Designing an antibody Fv against a lipoprotein

This site on a lipoprotein poses a problem of mixed chemistry. Its strands carry many hydrophobic side chains, its loops are rich in acidic ones, and a helical stretch offers both polar and nonpolar groups. A binder must cover the oily surface without stranding charges or hydrogen-bonding groups away from water.

The target, which may be one domain of the full protein: MIIGFVLLVSACGTDFCDAMPVSDDIYLNQESCQLVLDAIHERRPEAILLCGEVWREESDDKESTD

The starting antibody Fv: VH: QVQLVQSGAEVKKPGSSVKVSCKASGGSSSLNSVSWVRQAPGQGLEWMGWIISNYGNTNYAQKFQGRVIITADESSNTAYMELNSLKSEDTAVYYCAKPLWRYYGSPSDLKYIGLAIWGQGTMVTVSS VL: DIVLTQTPLSLPVSLGDQASISCRSSQSLVNSKGNNDLHWYLQKPGQSPKLLIYKASNRASGVPDRFSGSGSGTDFTLKISRVEAEDLGVYFCSQGLQFLIYTFGAGTKLELK

A model of the two together, with the target as the first chain:
């Protein structure tokens, strides 16, 4: 199930070789994530930022095999 | 759950343009990021480009650079793909798709799970 | 440019057979975190592609355990332990080494003999 949003930043600009979380926060809704995204964008307009939808299975721990 | 609903099929003449829409709905109903992928009849999948909707950053596959324009309207949660100077080889089904990340109890443990959510596809036929 | 080569391009089977599909990459698909950014999709006739396997070996939500992915670096395999009628269609491997940028293999058509 989708449990919220994580603010992600590109490790390689627009080439996006990997996405890293900006912090440990999980935002309950898009609006909360977007507010932080906008604040960072104002300071670092060249940063490529994304509120990524995060999904979880209740039975998972670290690496999932059924 | 997030769903992607695309505009209907189109028949176009060579030299014209087509603009396909992709609306995100359900759950939080936000675009965030959308990729466009096409499939000619009987052929494989071909990635065209992506957009991050908040500030309009795009990246286009080299093959489509100069002919494709991907845009987004955050107020309607709709992304658009416009392909210009159409030719018969542009006849294809055009899909929009979104990524998801799998959470394992910490943001440092997120795994990107690829294009997990796909639209239903839009057939574009280019014929004289 | 990363090239993905799938073999075979067509795989005729009987229901209940084991099936095996190969995907080879022109470059290593190991990302900076040590994960293999190779994904598998199934496209059934008249439908959109559906994610089956992500990061080489992880089943997507709702995918039966008869599907398994394996491999690392440049060589990857998708196996179906017992083919069912609903498994027929075209299987694509895809690389996601560059986030949001995708390359697809040509596809393997799983079809009845």

The prefixes H: and L: mark the binder's heavy and light chains, and residues without a prefix belong to the target. Numbering runs sequentially along each chain and follows no antibody scheme. The structures and binding effects are all computed, so they are plausible guesses and not measurements.

In the starting model, CDR-H3 lies along a target strand, with H:W101 and H:Y103 making backbone hydrogen bonds to it. CDR-H1 and CDR-H2 reach the helical stretch, and the light chain touches L50 and W55. Each variant is built on and compared with the template, meaning the best design so far.

1. With H:Y55S/H:P107V, the modelled interaction gets stronger. In CDR-H2, serine gives up the tyrosine's packing on L37 and H41 and its hydrogen bond to D38. In CDR-H3, valine keeps the proline's contacts with P21, D24 and I26 and adds V6, a natural partner for a branched hydrocarbon. Elsewhere, H:N32 reaches F5, H:N54 bonds to the C51 backbone and L:N31 bonds to D18. The contacts point to valine as the useful replacement, but the two are not separated. This variant becomes the template.

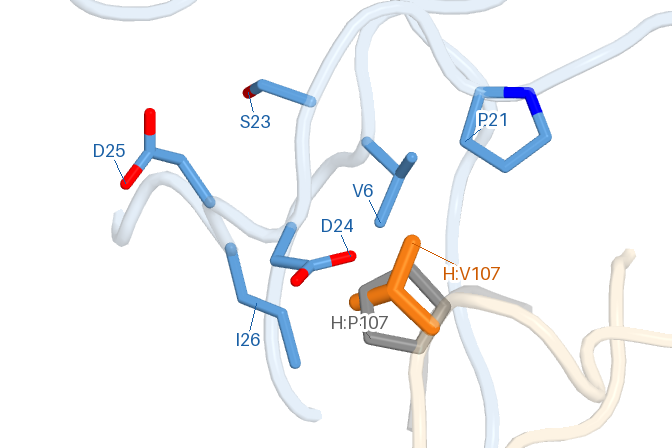
H:P107V is shown with target residues V6, P21, D24 and I26, with the old side chain in gray, the new one in orange and the target's residues in blue. The close-ups each come from a single predicted structure, whose polar contacts are dashed; a bond that most other predictions lack is treated as absent in the text.

2. H:L110F/L:S61D makes the modelled interaction much weaker. In the template, H:L110 of CDR-H3 rests on V6 and V54, and L:S61 of CDR-L2 rests on W55. The variant has no reliable binding pose, so its contacts cannot be read. A ring may be too bulky between the valines, or aspartate may be unwelcome on an acidic target. Neither replacement is kept.

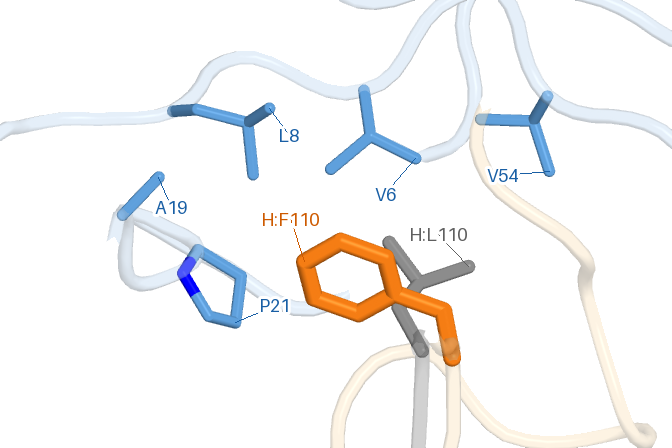
H:L110F is shown with target residues V6, L8, A19, P21 and V54.

3. The single replacement H:Y112R strengthens the modelled interaction. The CDR-H3 tyrosine has no lasting contact with the target, and the arginine only grazes D18, while L:F99 gains packing on I48. So small a contact explains little, although a positive charge near an acidic loop could help without forming a fixed salt bridge. The arginine joins the template.

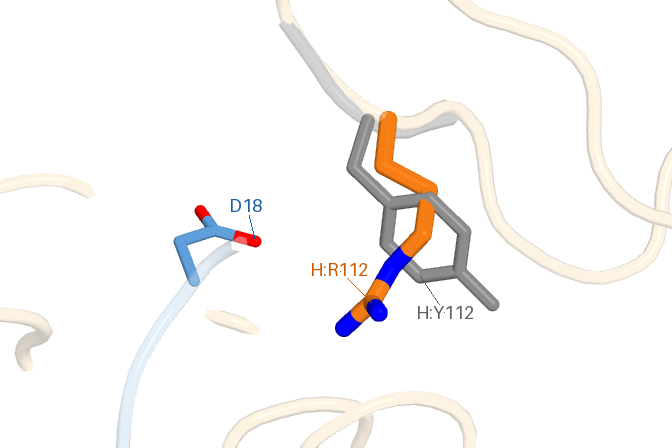
H:Y112R is shown with target residue D18.

4. For H:L110R/L:F99L, the modelled interaction is far weaker. The template's H:L110 covers V6 and V54, while L:F99 in CDR-L3 packs against S10, T14, A19, I48 and L50 and makes a backbone hydrogen bond with D15. The variant cannot be placed on the target with confidence. Putting a charge against valines is probably costly, but the lost ring could also matter. The template stays.

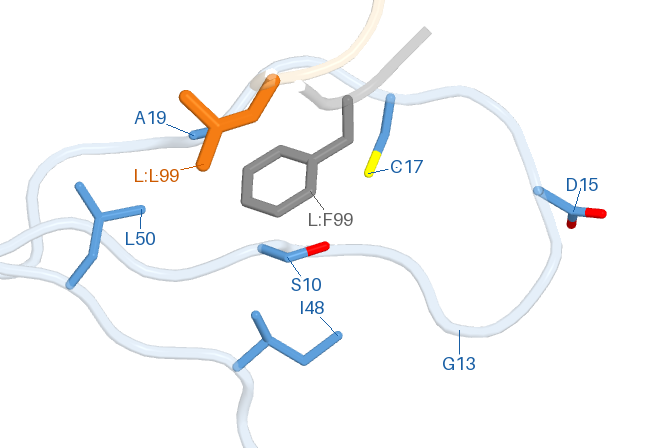
L:F99L is shown with target residues including S10, D15, A19, I48 and L50.

5. The modelled interaction weakens with H:L100Y/L:K55R. In CDR-H3, tyrosine stays on E53 but trades the leucine's contact with I2 for one with W55. In CDR-L2, arginine fails to keep the lysine's salt bridge to D18, a reminder that equal charge does not mean equal geometry. Either loss could be responsible, and new packing of H:R102 on E57 does not appear to compensate. Both replacements are dropped.

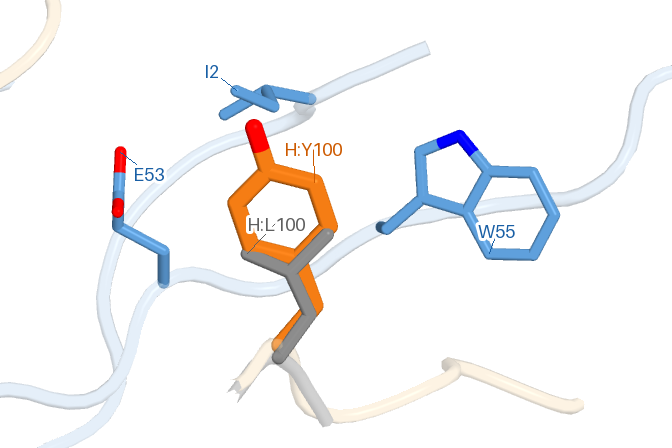
H:L100Y is shown with target residues I2, E53 and W55.

6. L:S61I leaves the modelled interaction essentially unchanged. Isoleucine lies against W55 just as serine does, and H:R102 forms a salt bridge with E57. Extra hydrocarbon at this position seems to be tolerated without being rewarded, and the template keeps serine.

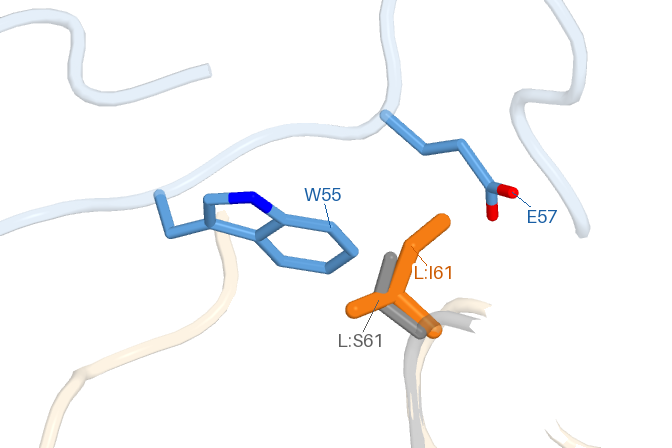
L:S61I is shown with target residues W55 and E57.

7. H:S29P/H:Y103M gives a weaker modelled interaction. Neither serine nor proline at H:29, in CDR-H1, holds a contact with the target. Methionine keeps the backbone bond with W55 and the packing on I26 and V54, but loses the tyrosine's reach to I3 and R56. Elsewhere, L:F99 leaves L50 and H:S30 gains a hydrogen bond to E53. A thin chain probably covers this patch less well than a ring, though proline may also disturb its own loop. The variant is set aside.

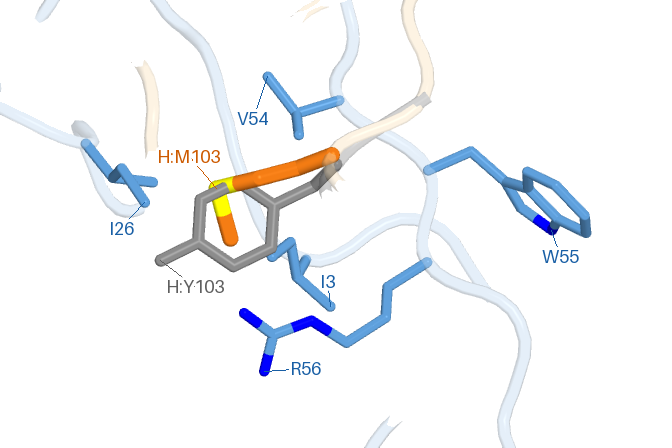
H:Y103M is shown with target residues I3, I26, V54, W55 and R56.

8. With H:K98H/H:R102F, the modelled interaction gets much weaker. Histidine, shorter than lysine and mostly neutral, only brushes E53, where there had been a salt bridge. Phenylalanine packs on W55 as arginine does. The contacts of H:I52 with L50, H:L100 with I2 and L:S61 with W55 also disappear. Stripping positive charge from CDR-H3 on an acidic target is a likely cause, although each replacement's share is unknown. Neither is carried forward.

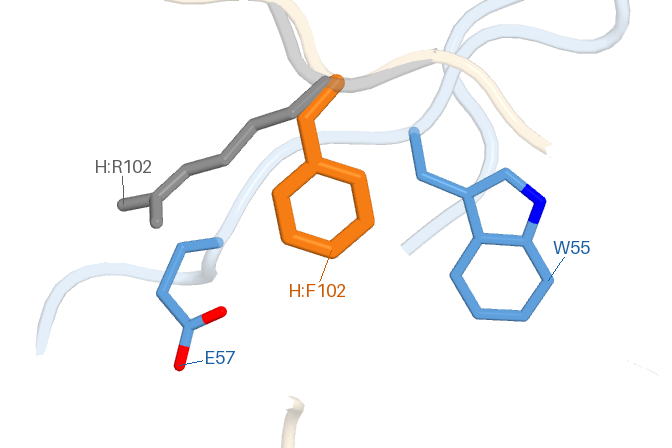
H:R102F is shown with target residues W55 and E57.

9. The modelled interaction holds about level with H:N57D/L:F99L. At H:57 in CDR-H2, both side chains only skim the region around I48. Leucine at L:99 turns the ring's broad packing into light touches on S10, C17, A19 and I48 and loses the backbone bond with D15, while H:N54 gains packing on C51. The contacts do not explain why this costs so little. The result does suggest that H:L110R was the main trouble in variant 4. The template is unchanged.

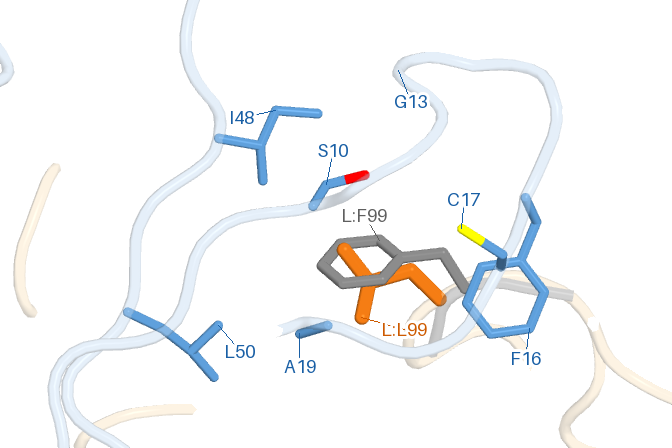
L:F99L is shown with target residues including S10, C17, A19, I48 and L50.

10. H:R102T/L:F99A weakens the modelled interaction sharply. Threonine has only a slight hold on W55 and E57, and alanine swaps the ring's packing for faint contacts with D15, F16 and C17. The binder shifts: H:I52 leaves L50, H:L100 leaves I2, H:N54 bonds to the L49 backbone instead of Q34, and H:N57 settles on I48. Shrinking both side chains, and losing a charge, plausibly removes support for the original pose. Both replacements are discarded.

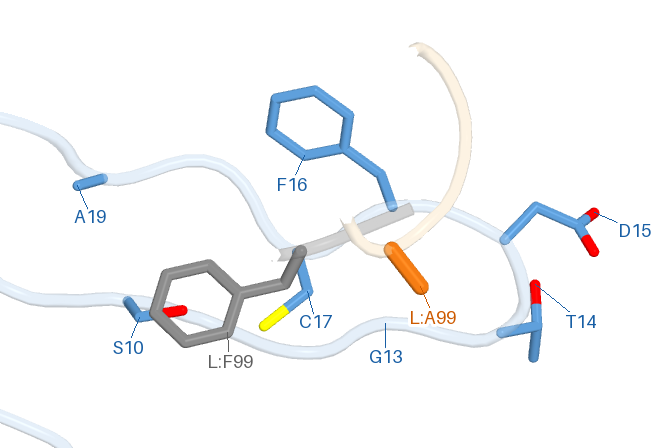
L:F99A is shown with target residues including S10, D15, F16, C17 and A19.

11. H:N54D/L:Y54S makes no real difference to the modelled interaction. Aspartate has nearly the shape of asparagine, and it keeps the packing on L37 and the backbone-mediated bonds with Q34 and C51, while one hydrogen bond moves from Q34 to Q30. The framework residue L:Y54 only grazes W55 in this template, so serine has little to lose. H:R102 gains a salt bridge with E57. The template stands.

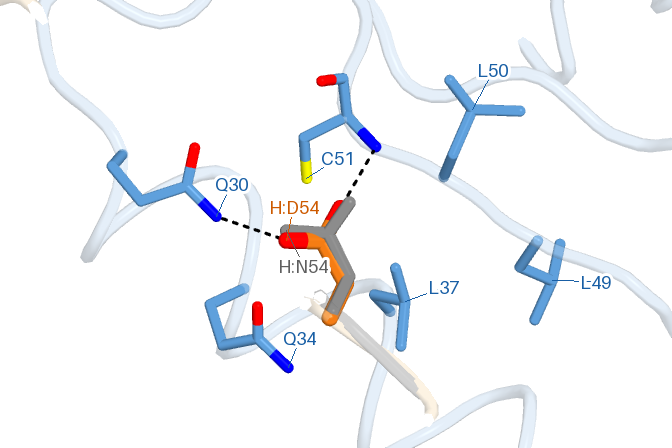
H:N54D is shown with target residues including Q30, Q34, L37 and C51.

12. A weaker modelled interaction follows from H:Y103R/L:I101A. Arginine retains only I26, losing I3, V54, R56 and the backbone bond with W55. H:V107 also slips off V6, although H:N32 and H:R102 gain contacts with E53 and E57. Position L:101 in CDR-L3 has no steady contact before or after, so suspicion falls on H:103, where a positive charge seems ill suited to a hydrophobic patch bordered by R56. The variant is not adopted.

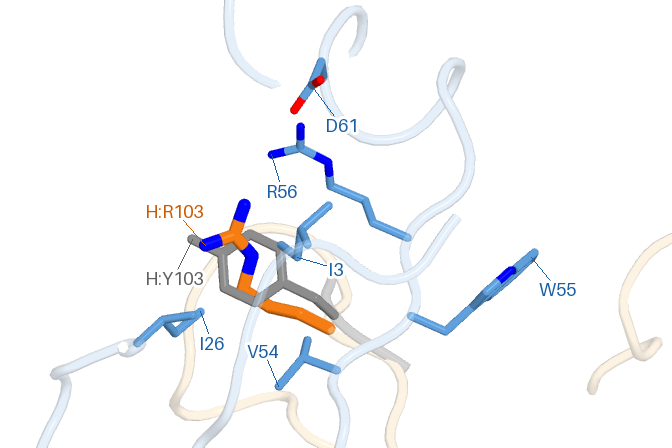
H:Y103R is shown with target residues including I3, I26, V54, W55 and R56.

13. On its own, H:Y103E weakens the modelled interaction. Glutamate forms a salt bridge with R56 and still touches I26, but gives up I3, V54 and the backbone bond with W55. H:V107 and H:L110 lose V6 and V54, respectively. An ion pair apparently cannot repay the loss of the ring's coverage, a reading that also fits the methionine and arginine results. Tyrosine stays.

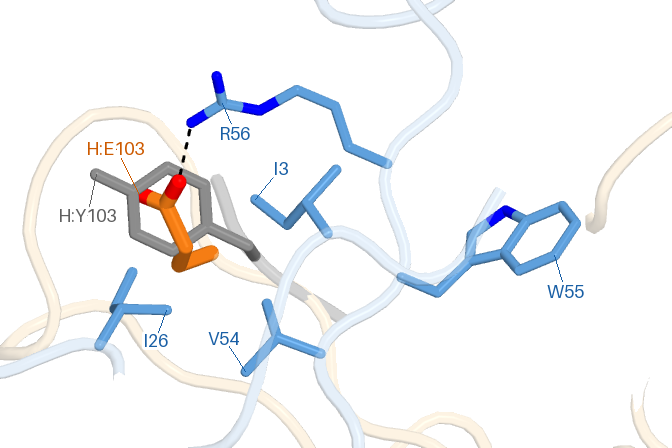
H:Y103E is shown with target residues I3, I26, V54, W55 and R56.

14. Combining H:R102Y/H:Y103E leaves the modelled interaction far weaker. The new tyrosine packs on R56 and E57 as well as W55. Glutamate this time keeps I26, V54 and the backbone bond with W55, but misses I3 and R56. H:V107 leaves V6 and H:N32 bonds to E53. The drop exceeds that for glutamate alone, suggesting that the charge of H:R102 is worth more than added packing. The template is retained.

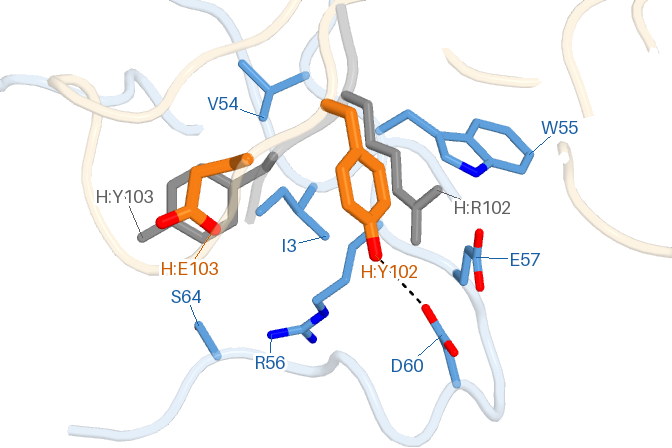
H:R102Y and H:Y103E are shown with target residues including I3, V54, W55, R56, E57 and D60.

15. With H:S55Y/L:A60F, the modelled interaction becomes stronger. Where serine only brushes L49, the restored tyrosine packs on L37 and H41 and hydrogen-bonds to D38. In CDR-L2, phenylalanine reaches W55, with which alanine has no steady contact. H:N32 gains a bond to E53 and H:N57 packs on I48, while H:V107 loses V6 and H:L110 loses V54. Both rings add sensible contacts, so neither can claim the credit alone. This variant becomes the template.

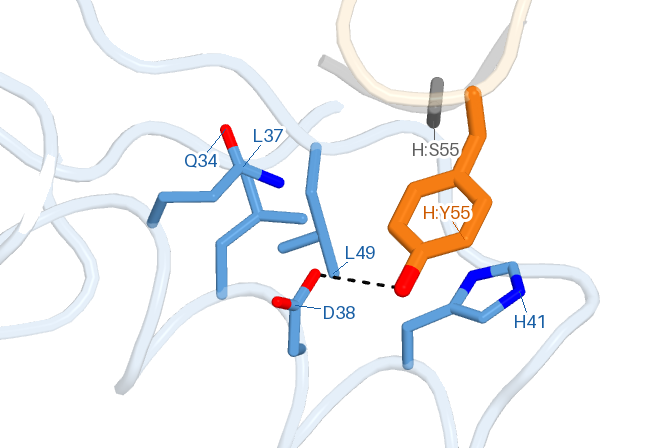
H:S55Y is shown with target residues Q34, L37, D38, H41 and L49.

16. The modelled interaction is about the same with H:I52V. Valine is one carbon smaller than isoleucine but still packs on L50, so this CDR-H2 position seems to tolerate a small trim. The template keeps isoleucine.

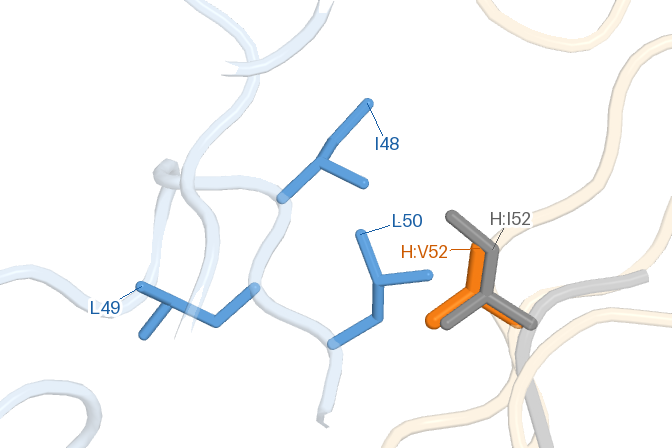
H:I52V is shown with target residues I48, L49 and L50.

17. H:R102Y alone makes the modelled interaction weaker. Tyrosine packs on W55 and E57 but cannot reproduce the salt bridge that arginine makes with D60 in this template. Arginine offers both a surface for the tryptophan and a charge for the acidic loop, and losing that charge may also have contributed in the phenylalanine and threonine variants. Arginine remains.

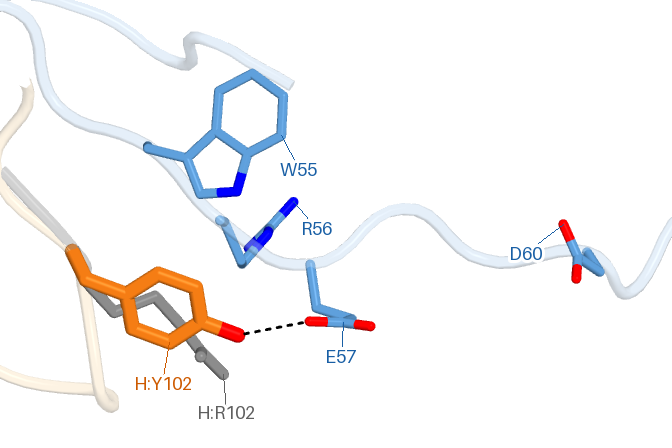
H:R102Y is shown with target residues W55, R56, E57 and D60.

18. H:S30F/H:Y55H neither strengthens nor weakens the modelled interaction appreciably. In CDR-H1, phenylalanine stays against Q30 and exchanges the serine's hydrogen bond for packing on F5. Histidine, another polar ring, reproduces the tyrosine's contacts with L37, H41 and D38. H:N54 gains backbone-mediated bonds with Q34 and C51. The exchanges appear to balance, and the template is left as it is.

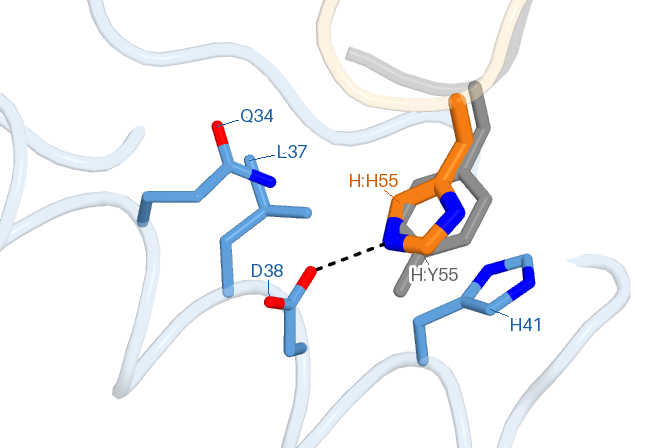
H:Y55H is shown with target residues Q34, L37, D38 and H41.

The best design overall is variant 15. It differs from the start by H:P107V/H:Y112R/L:A60F, since H:55 has returned to tyrosine. Its modelled interaction is much stronger than the starting one, and its interface is predicted with confidence.

The final sequence: VH: QVQLVQSGAEVKKPGSSVKVSCKASGGSSSLNSVSWVRQAPGQGLEWMGWIISNYGNTNYAQKFQGRVIITADESSNTAYMELNSLKSEDTAVYYCAKPLWRYYGSVSDLKRIGLAIWGQGTMVTVSS VL: DIVLTQTPLSLPVSLGDQASISCRSSQSLVNSKGNNDLHWYLQKPGQSPKLLIYKASNRFSGVPDRFSGSGSGTDFTLKISRVEAEDLGVYFCSQGLQFLIYTFGAGTKLELK

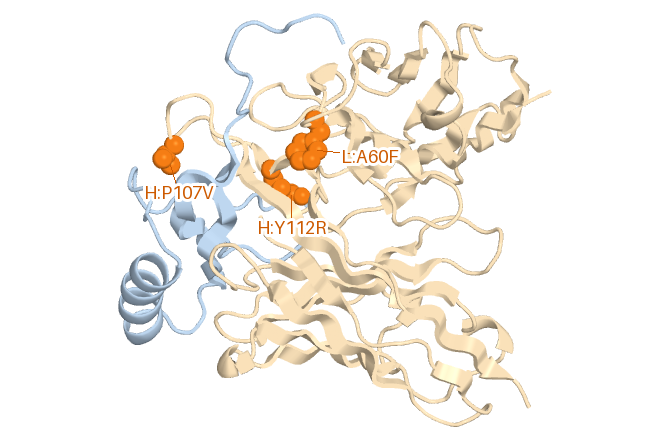
The whole final complex is shown with the target in pale blue, the binder in pale orange and the side chains that differ from the start as orange spheres.

For this target, the predictions favor a CDR-H3 that pairs with the strand at E53 and W55 and covers the hydrophobic surface beside it. H:W101, never varied here, lies on L8, L50 and G52, and H:103 does best with tyrosine over I3, I26 and V54. The best design has aliphatic side chains at H:100, H:107 and H:110. Around this core, the predictions favor positive charge: H:K98 at E53, H:R102 between W55 and the acidic loop, and arginine at H:112 near D18.

Toward the edges, the favored design places a polar ring at H:55 against L37, D38 and H41, a phenylalanine at L:60 against W55, and L:F99 over A19, I48 and L50, although leucine there appears tolerable. The predictions argue against removing the ring at H:103, even for a salt bridge, and against neutralizing H:102. Less certainly, because these replacements only come in pairs, they also disfavor bulk or charge at H:110, the loss of lysine at H:98 or L:55, and a very small side chain at L:99.